Substitutions in a nanobody against a bacterial HTH IS408-type domain-containing protein

Target sequence: MATRRLSIRKIKEILRLKHGLGLSNRAIARSCNISHKTVKRYLERAREAGLGWPLPEGMDEEALEERLFPGT

Starting nanobody, numbered sequentially along the chain like the target: QVQLQESGGGLVQAGGSLRLSCAVSGSIFSINAMGWYRQAPGKQREFVASITSGGIIAYRDSVKGRFTISRDNAKNTVYLQMNSLKPEDTAVYYCNATSYEGDTFRPEDQYWGQGTQVTVSS

None of these binders has been made or assayed, so every structure and binding effect is a prediction.

The first design is Y100F+F105E, both in CDR3. Binder Y100 packs on target R47, while binder F105 packs on target H19, G52 and W53 and makes a backbone hydrogen bond to H19. With the pair applied, binding is presumably much reduced. No reliable pose emerges. Placing a charge where a ring lay among aromatic neighbors is a plausible cause, although this design cannot separate the two substitutions. The starting sequence remains the incumbent, the best so far.

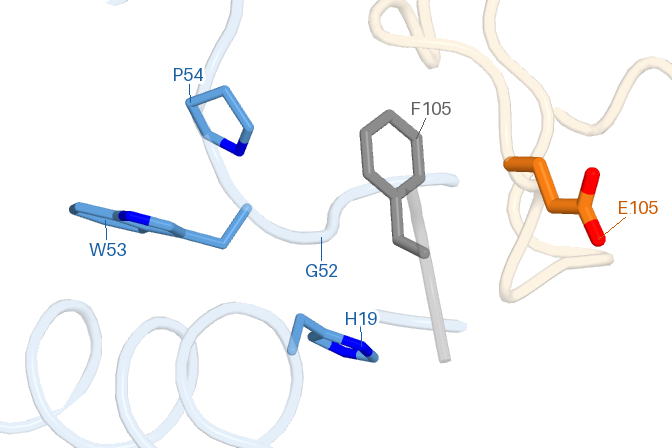
F105E overlaid on the earlier pose, with the old side chain in gray, the new one in orange, and target H19, G52, W53 and P54 in blue. Throughout, dashed lines are the polar contacts of just the one model drawn; the text counts only contacts that most of the models share.

S50Q changes a CDR2 serine that hydrogen-bonds to target R67 and packs against it. The predicted effect on binding is strongly unfavorable, and the substitution is dropped. The complex cannot be modelled with confidence. Glutamine can also form hydrogen bonds, so its extra length is the likelier problem.

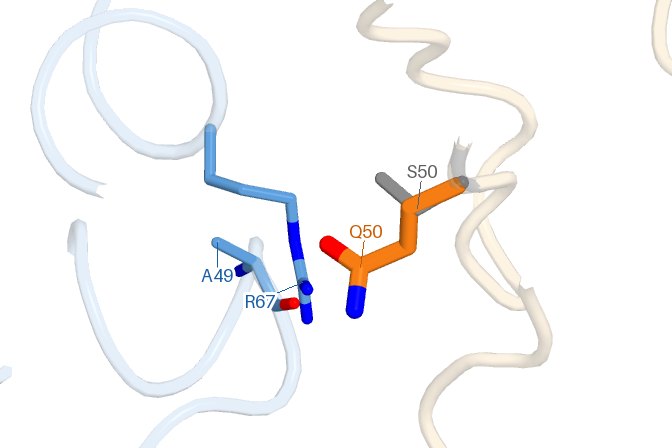
S50Q overlaid on the earlier pose, beside target A49 and R67.

Y100F, now alone, removes the hydroxyl from the ring that rests on target R47. With it, the binder is expected to bind more tightly, and this design becomes the incumbent. F100 still packs on R47, though binder E101 loses its backbone hydrogen bond to that residue and binder T104 stops packing on target H19. These contacts do not explain the gain; perhaps the site simply suits a less polar ring. The result also points to F105E as the damaging half of the first design.

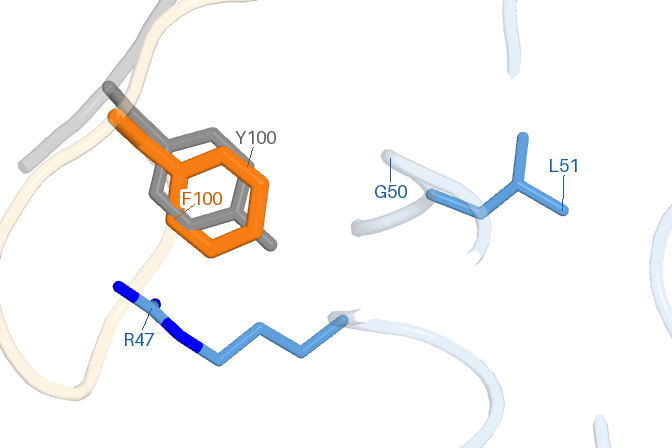
Y100F beside target R47, G50 and L51.

E101D shortens an acidic CDR3 residue that has no steady contact with the target in the incumbent. Binding is presumably maintained at about the same level, so the substitution is not kept. D101 makes no steady contact either. Trading one acid for another probably matters little when neither engages the target.

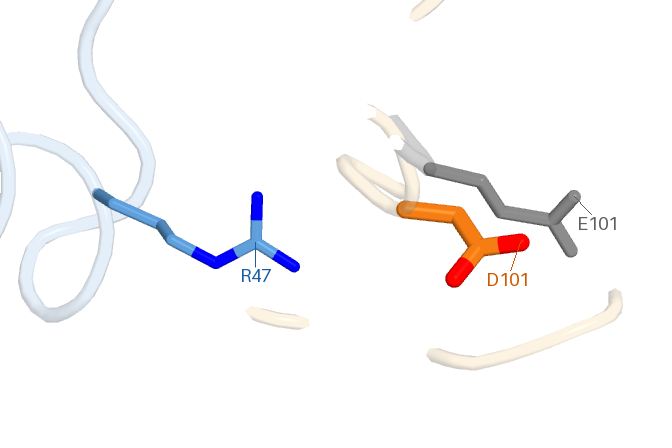
E101D near target R47.

N32W puts a large ring in CDR1, where the asparagine only grazes target G50. The computed effect on binding is roughly null, and the incumbent stands. W32 packs on target R47 and G50, and binder I56 picks up target E48. There is evidently room for the ring, but the added contact brings no clear benefit.

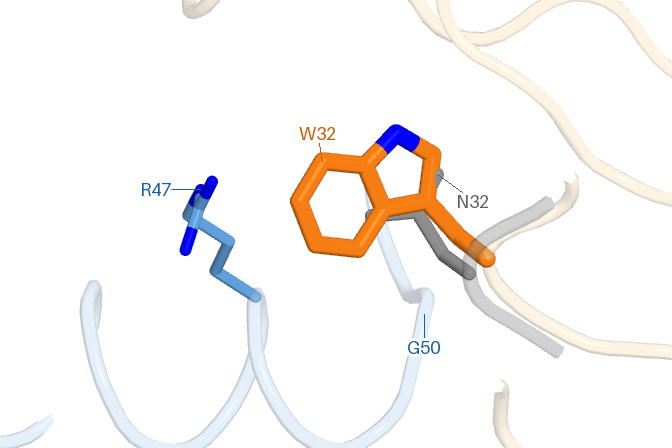
N32W beside target R47 and G50.

T98V swaps a hydroxyl for a methyl group at a CDR3 position that lightly brushes target G50. The binder is expected to bind about as tightly, and T98 stays. V98 packs on G50, binder F100 and E101 gain backbone hydrogen bonds to target R47, and binder T104 returns to target H19. Meanwhile binder Q110 loses a hydrogen bond to the backbone of target P54. The gains and the loss may offset each other.

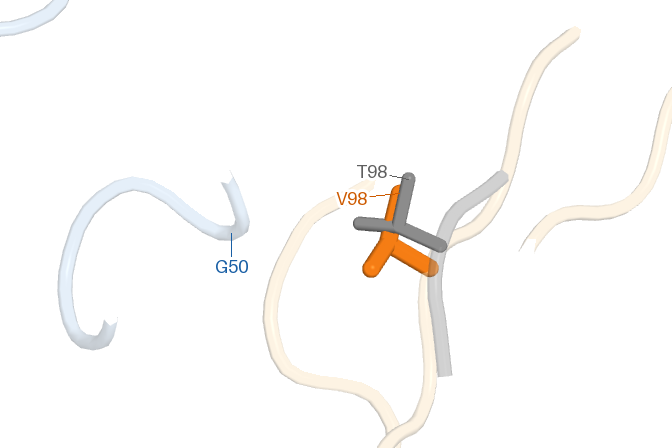
T98V beside target G50.

A33K introduces a long, positive side chain in CDR1, where the alanine sits just within reach of target A49, G50 and R67. With A33K applied, binding is presumably far weaker, and the design is set aside. No dependable pose is found. Lysine may be too large for the gap, and it would bring its charge close to that of R67.

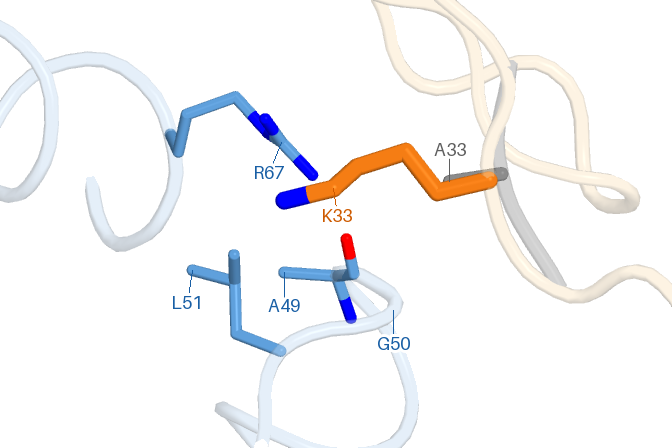
A33K overlaid on the earlier pose, among target A49, G50, L51 and R67.

F105R replaces the CDR3 ring that, in the incumbent, packs on target H19 and G52 and makes a backbone hydrogen bond to H19. Its predicted effect is strongly unfavorable, so F105 is retained. The binder no longer settles into a clear pose. Together with the earlier glutamate, this suggests that the patch needs a hydrophobic or aromatic partner and tolerates neither charge.

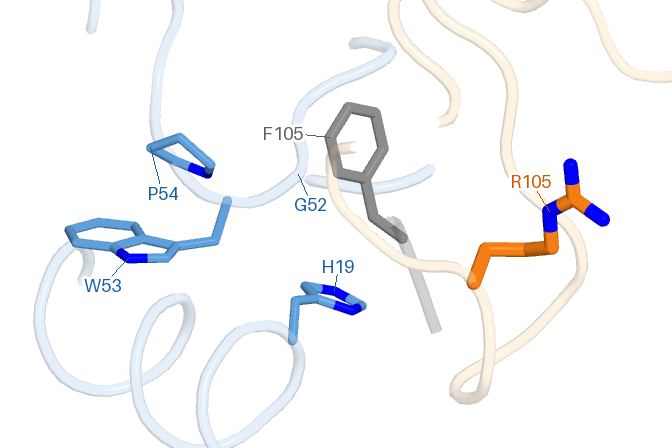
F105R beside target H19, G52, W53 and P54.

I56F enlarges a CDR2 residue that packs on target P70. With I56F, the binder is expected to bind less tightly, and the isoleucine stays. F56 packs on the same proline, so the contacts offer no clear explanation. The branched aliphatic chain may simply fit better than a flat ring.

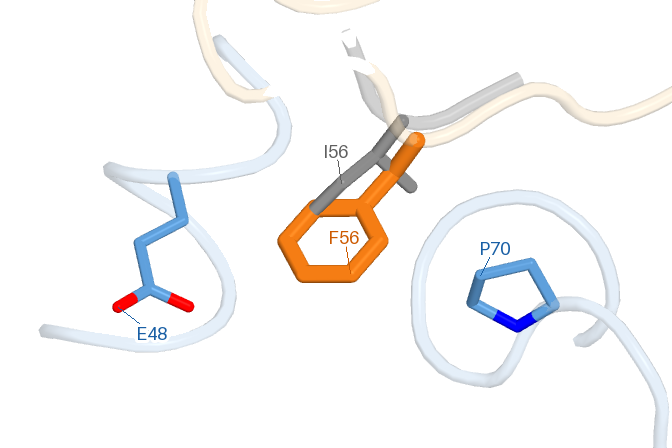
I56F near target E48 and P70.

S50E offers an acid to target R67 in place of the serine that hydrogen-bonds to it and packs on it. Binding is presumably much reduced, and the incumbent is unchanged. No trustworthy pose results, despite the apparent chance of a salt bridge. Glutamate is about as long as glutamine, which suggests that fit matters more here than complementary charge.

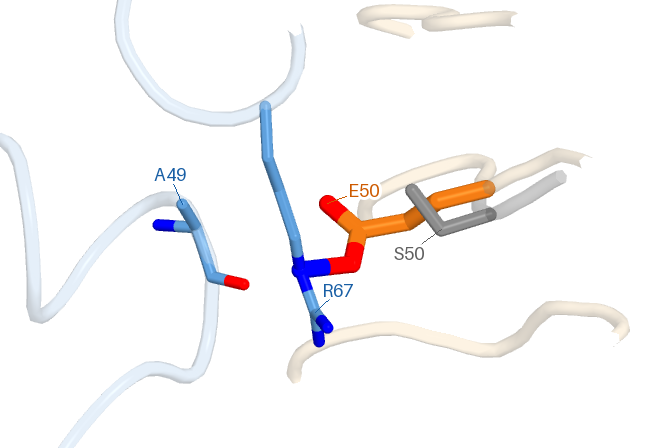
S50E beside target A49 and R67.

S50I+G102R changes the same serine partner of target R67, along with a CDR3 glycine that makes a backbone hydrogen bond to target R47. The pair is computed to be strongly unfavorable and is discarded. The placement of the binder becomes uncertain. Isoleucine adds bulk and removes a hydroxyl, while arginine restricts the loop and puts a positive charge near R47. Either could be responsible.

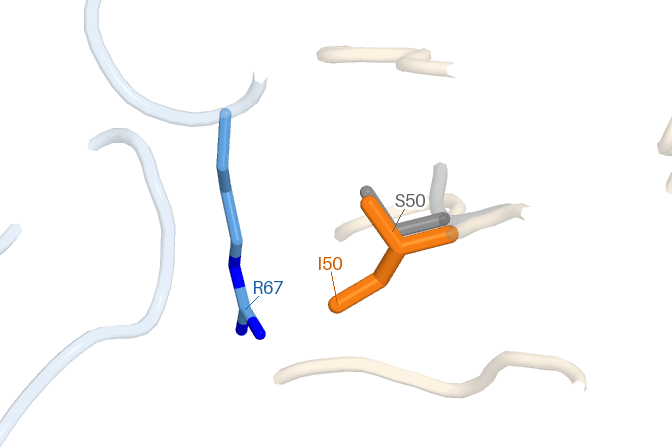
S50I beside target R67.

A33Y tries an uncharged ring in place of the alanine that skims target A49, G50 and R67. The binder is expected to bind far less tightly, so A33 remains. Again no convincing pose appears. Since lysine and tyrosine differ in chemistry but are both large, lack of space is the simplest explanation.

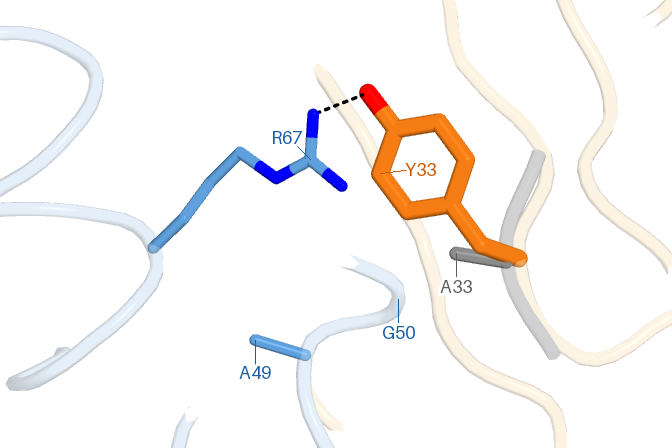
A33Y among target A49, G50 and R67.

D103N+Q110V alters two CDR3 residues. Binder D103 forms a salt bridge with target K18, and binder Q110 packs on target P56 and hydrogen-bonds to the backbone of target P54. With both applied, binding is presumably reduced, and neither is kept. N103 only brushes target H19 and R47, and V110 has no steady contact. Both positions give up their interactions, which probably explains the decline, but their shares are unknown.

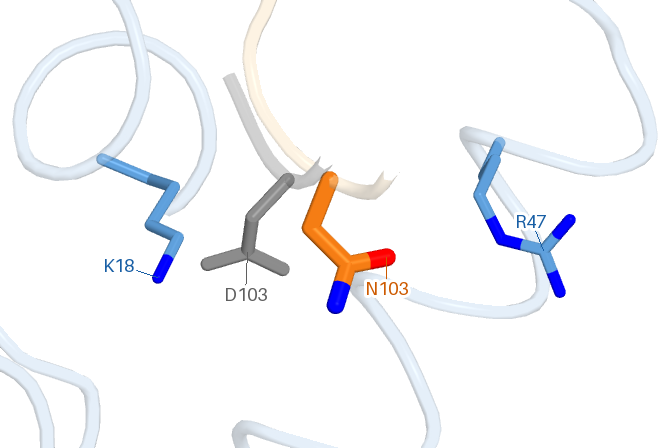
D103N near target K18 and R47.

I57P+T98S changes two binder residues with only glancing contacts, I57 in CDR2 with target P70 and T98 with target G50. The predicted effect is favorable, and the pair joins Y100F in the incumbent. P57 still hardly reaches P70, but S98 packs on G50 and hydrogen-bonds to its backbone. Binder N32 and F100 gain hydrogen bonds involving target R47, at its backbone and their own respectively. Binder A33 takes over from binder T52 in packing on target A49, and binder Q110 loses its bond to target P54. Serine may let CDR3 sit closer, and proline may stiffen CDR2, but neither is tested alone.

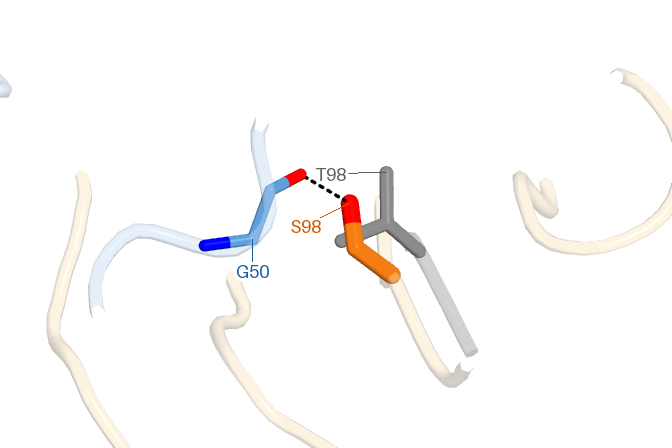
T98S beside target G50.

F100G removes the ring that now packs on target R47 and G50, from a residue that also makes a backbone hydrogen bond to R47. With F100G, the binder is expected to bind much less tightly, and F100 is kept. No well-defined pose remains. Glycine likely leaves a gap and loosens the loop, so although the tyrosine hydroxyl is dispensable here, the ring seems necessary.

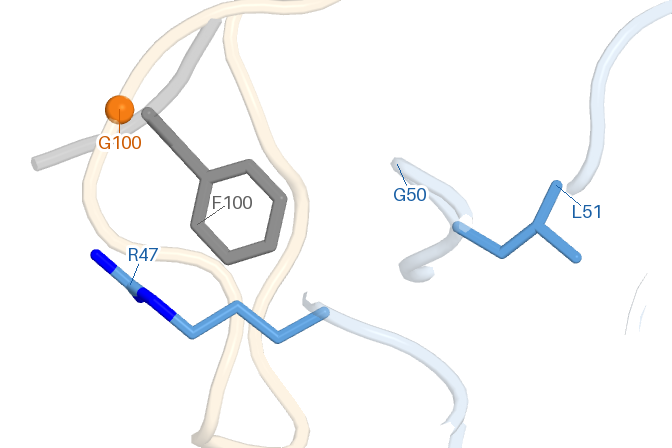
F100G overlaid on the earlier pose, beside target R47, G50 and L51.

D109N neutralizes a CDR3 residue with no steady target contact. With D109N applied, binding is presumably enhanced, and this design becomes the incumbent. N109 has no steady contact either. Binder F100 gains packing on target L51, while binder A33 leaves target A49 and binder F100 and E101 lose their backbone hydrogen bonds to target R47. The benefit appears indirect, perhaps through the shape or net charge of the loop, and the contacts do not settle it.

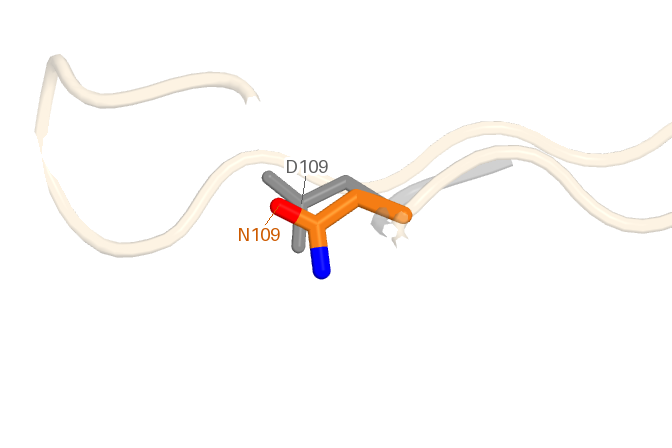
D109N, with no target residue close enough to be drawn.

P107Y replaces a CDR3 proline that just grazes target P54. The computed effect on binding is strongly unfavorable, so the proline stays. Y107 finds no steady partner. Binder T52 regains target A49 and binder Q110 regains its bond to P54, but binder N32 loses its bond to target R47, binder S98 its packing on target G50, and framework Y37 its packing on target M59. Such scattered changes suggest that the proline holds CDR3 in shape.

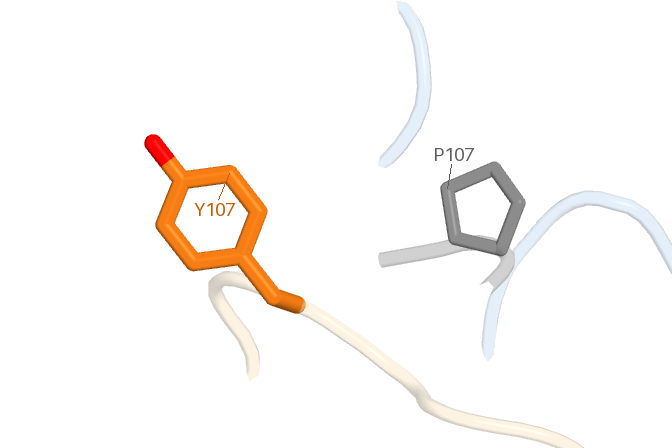
P107Y with the old binder overlaid on the new pose, and no target residue close enough to be drawn.

S50Q is now applied to the current incumbent, whose serine still hydrogen-bonds to target R67 and packs on it. The binder is expected to bind far less tightly, and S50 is retained. This time there is a pose to inspect. Q50 packs on R67 but hydrogen-bonds to the backbone of target A49 instead. Binder F47 loses its packing on R67, while binder F100 gains target H19. The longer chain seems to disturb the arrangement around R67, consistent with the other substitutions at this position.

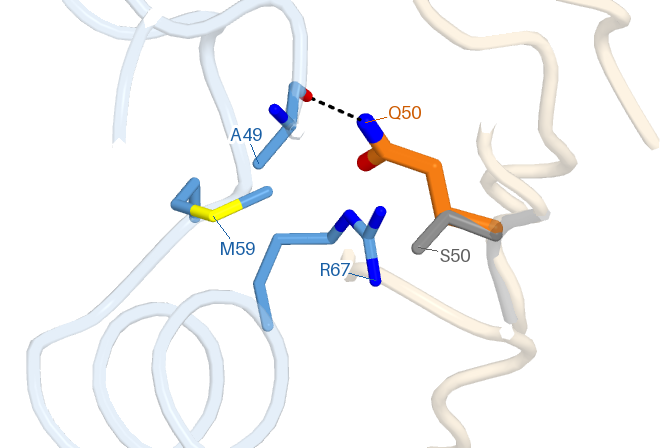
S50Q among target A49, M59 and R67.

A58Y enlarges a CDR2 alanine that packs on target E66 and R67. With A58Y applied, binding is presumably much reduced, and the incumbent stands. Y58 packs on the same pair, but binder Y37 loses both its hydrogen bond to R67 and its packing on target M59, and binder F47 no longer packs on R67. The ring probably wedges the framework away from the target.

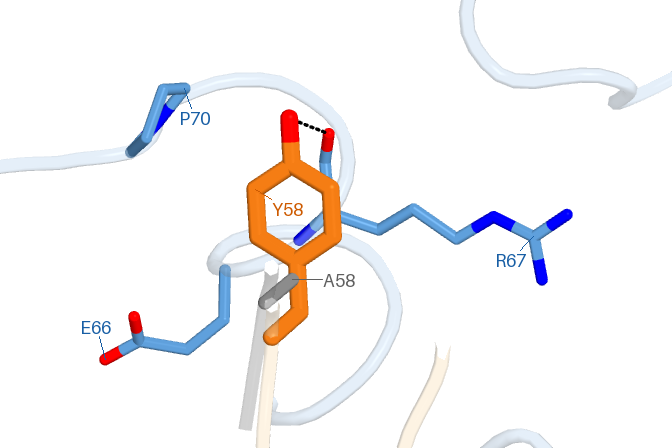
A58Y beside target E66, R67 and P70.

The best design overall carries I57P+T98S+Y100F+D109N. It is predicted to bind far better than the starting nanobody, with a confidently modelled interface.

Final sequence: QVQLQESGGGLVQAGGSLRLSCAVSGSIFSINAMGWYRQAPGKQREFVASITSGGIPAYRDSVKGRFTISRDNAKNTVYLQMNSLKPEDTAVYYCNASSFEGDTFRPENQYWGQGTQVTVSS

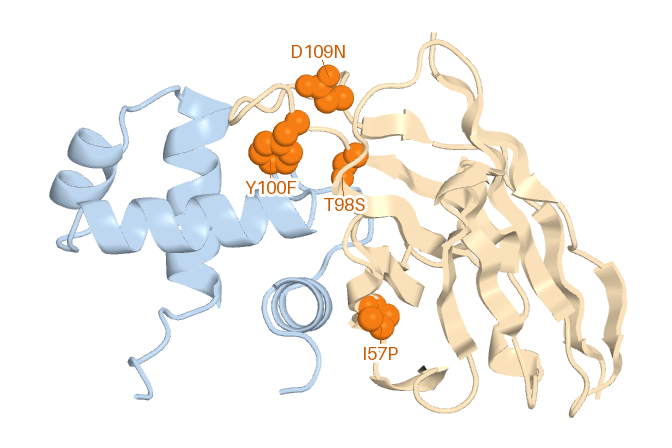
The final complex, with the target in pale blue, the binder in pale orange, and side chains that differ from the start as orange spheres.

The predictions favor a close fit around target R67. Binder Y37 and S50 hydrogen-bond to it, binder F47 and A58 pack on it, and binder K64 forms a salt bridge with neighboring target E66. Binder positions 33, 50 and 58 are best kept small, with a hydroxyl at 50, and isoleucine at 56 is preferred to phenylalanine against target P70. The target loop from P56 to M59 is held largely by the framework, through binder Y37, R45, F47 and W112, with help from Q110 in CDR3. These framework residues are never varied, so their importance is inferred from contacts alone.

In CDR3, the predictions favor phenylalanine at 100 against target R47, G50 and L51, and at 105 against target H19, G52 and W53. Binder S98, gained together with P57, hydrogen-bonds to the backbone of target G50, as binder N32 does to that of target R47. Proline at 107 and asparagine at 109 are favored despite little or no direct contact. The changes to avoid are added bulk around target R67, a charge at binder position 105, loss of the ring at 100, a bulky ring in place of P107, and removing the polar contacts of D103 and Q110 together.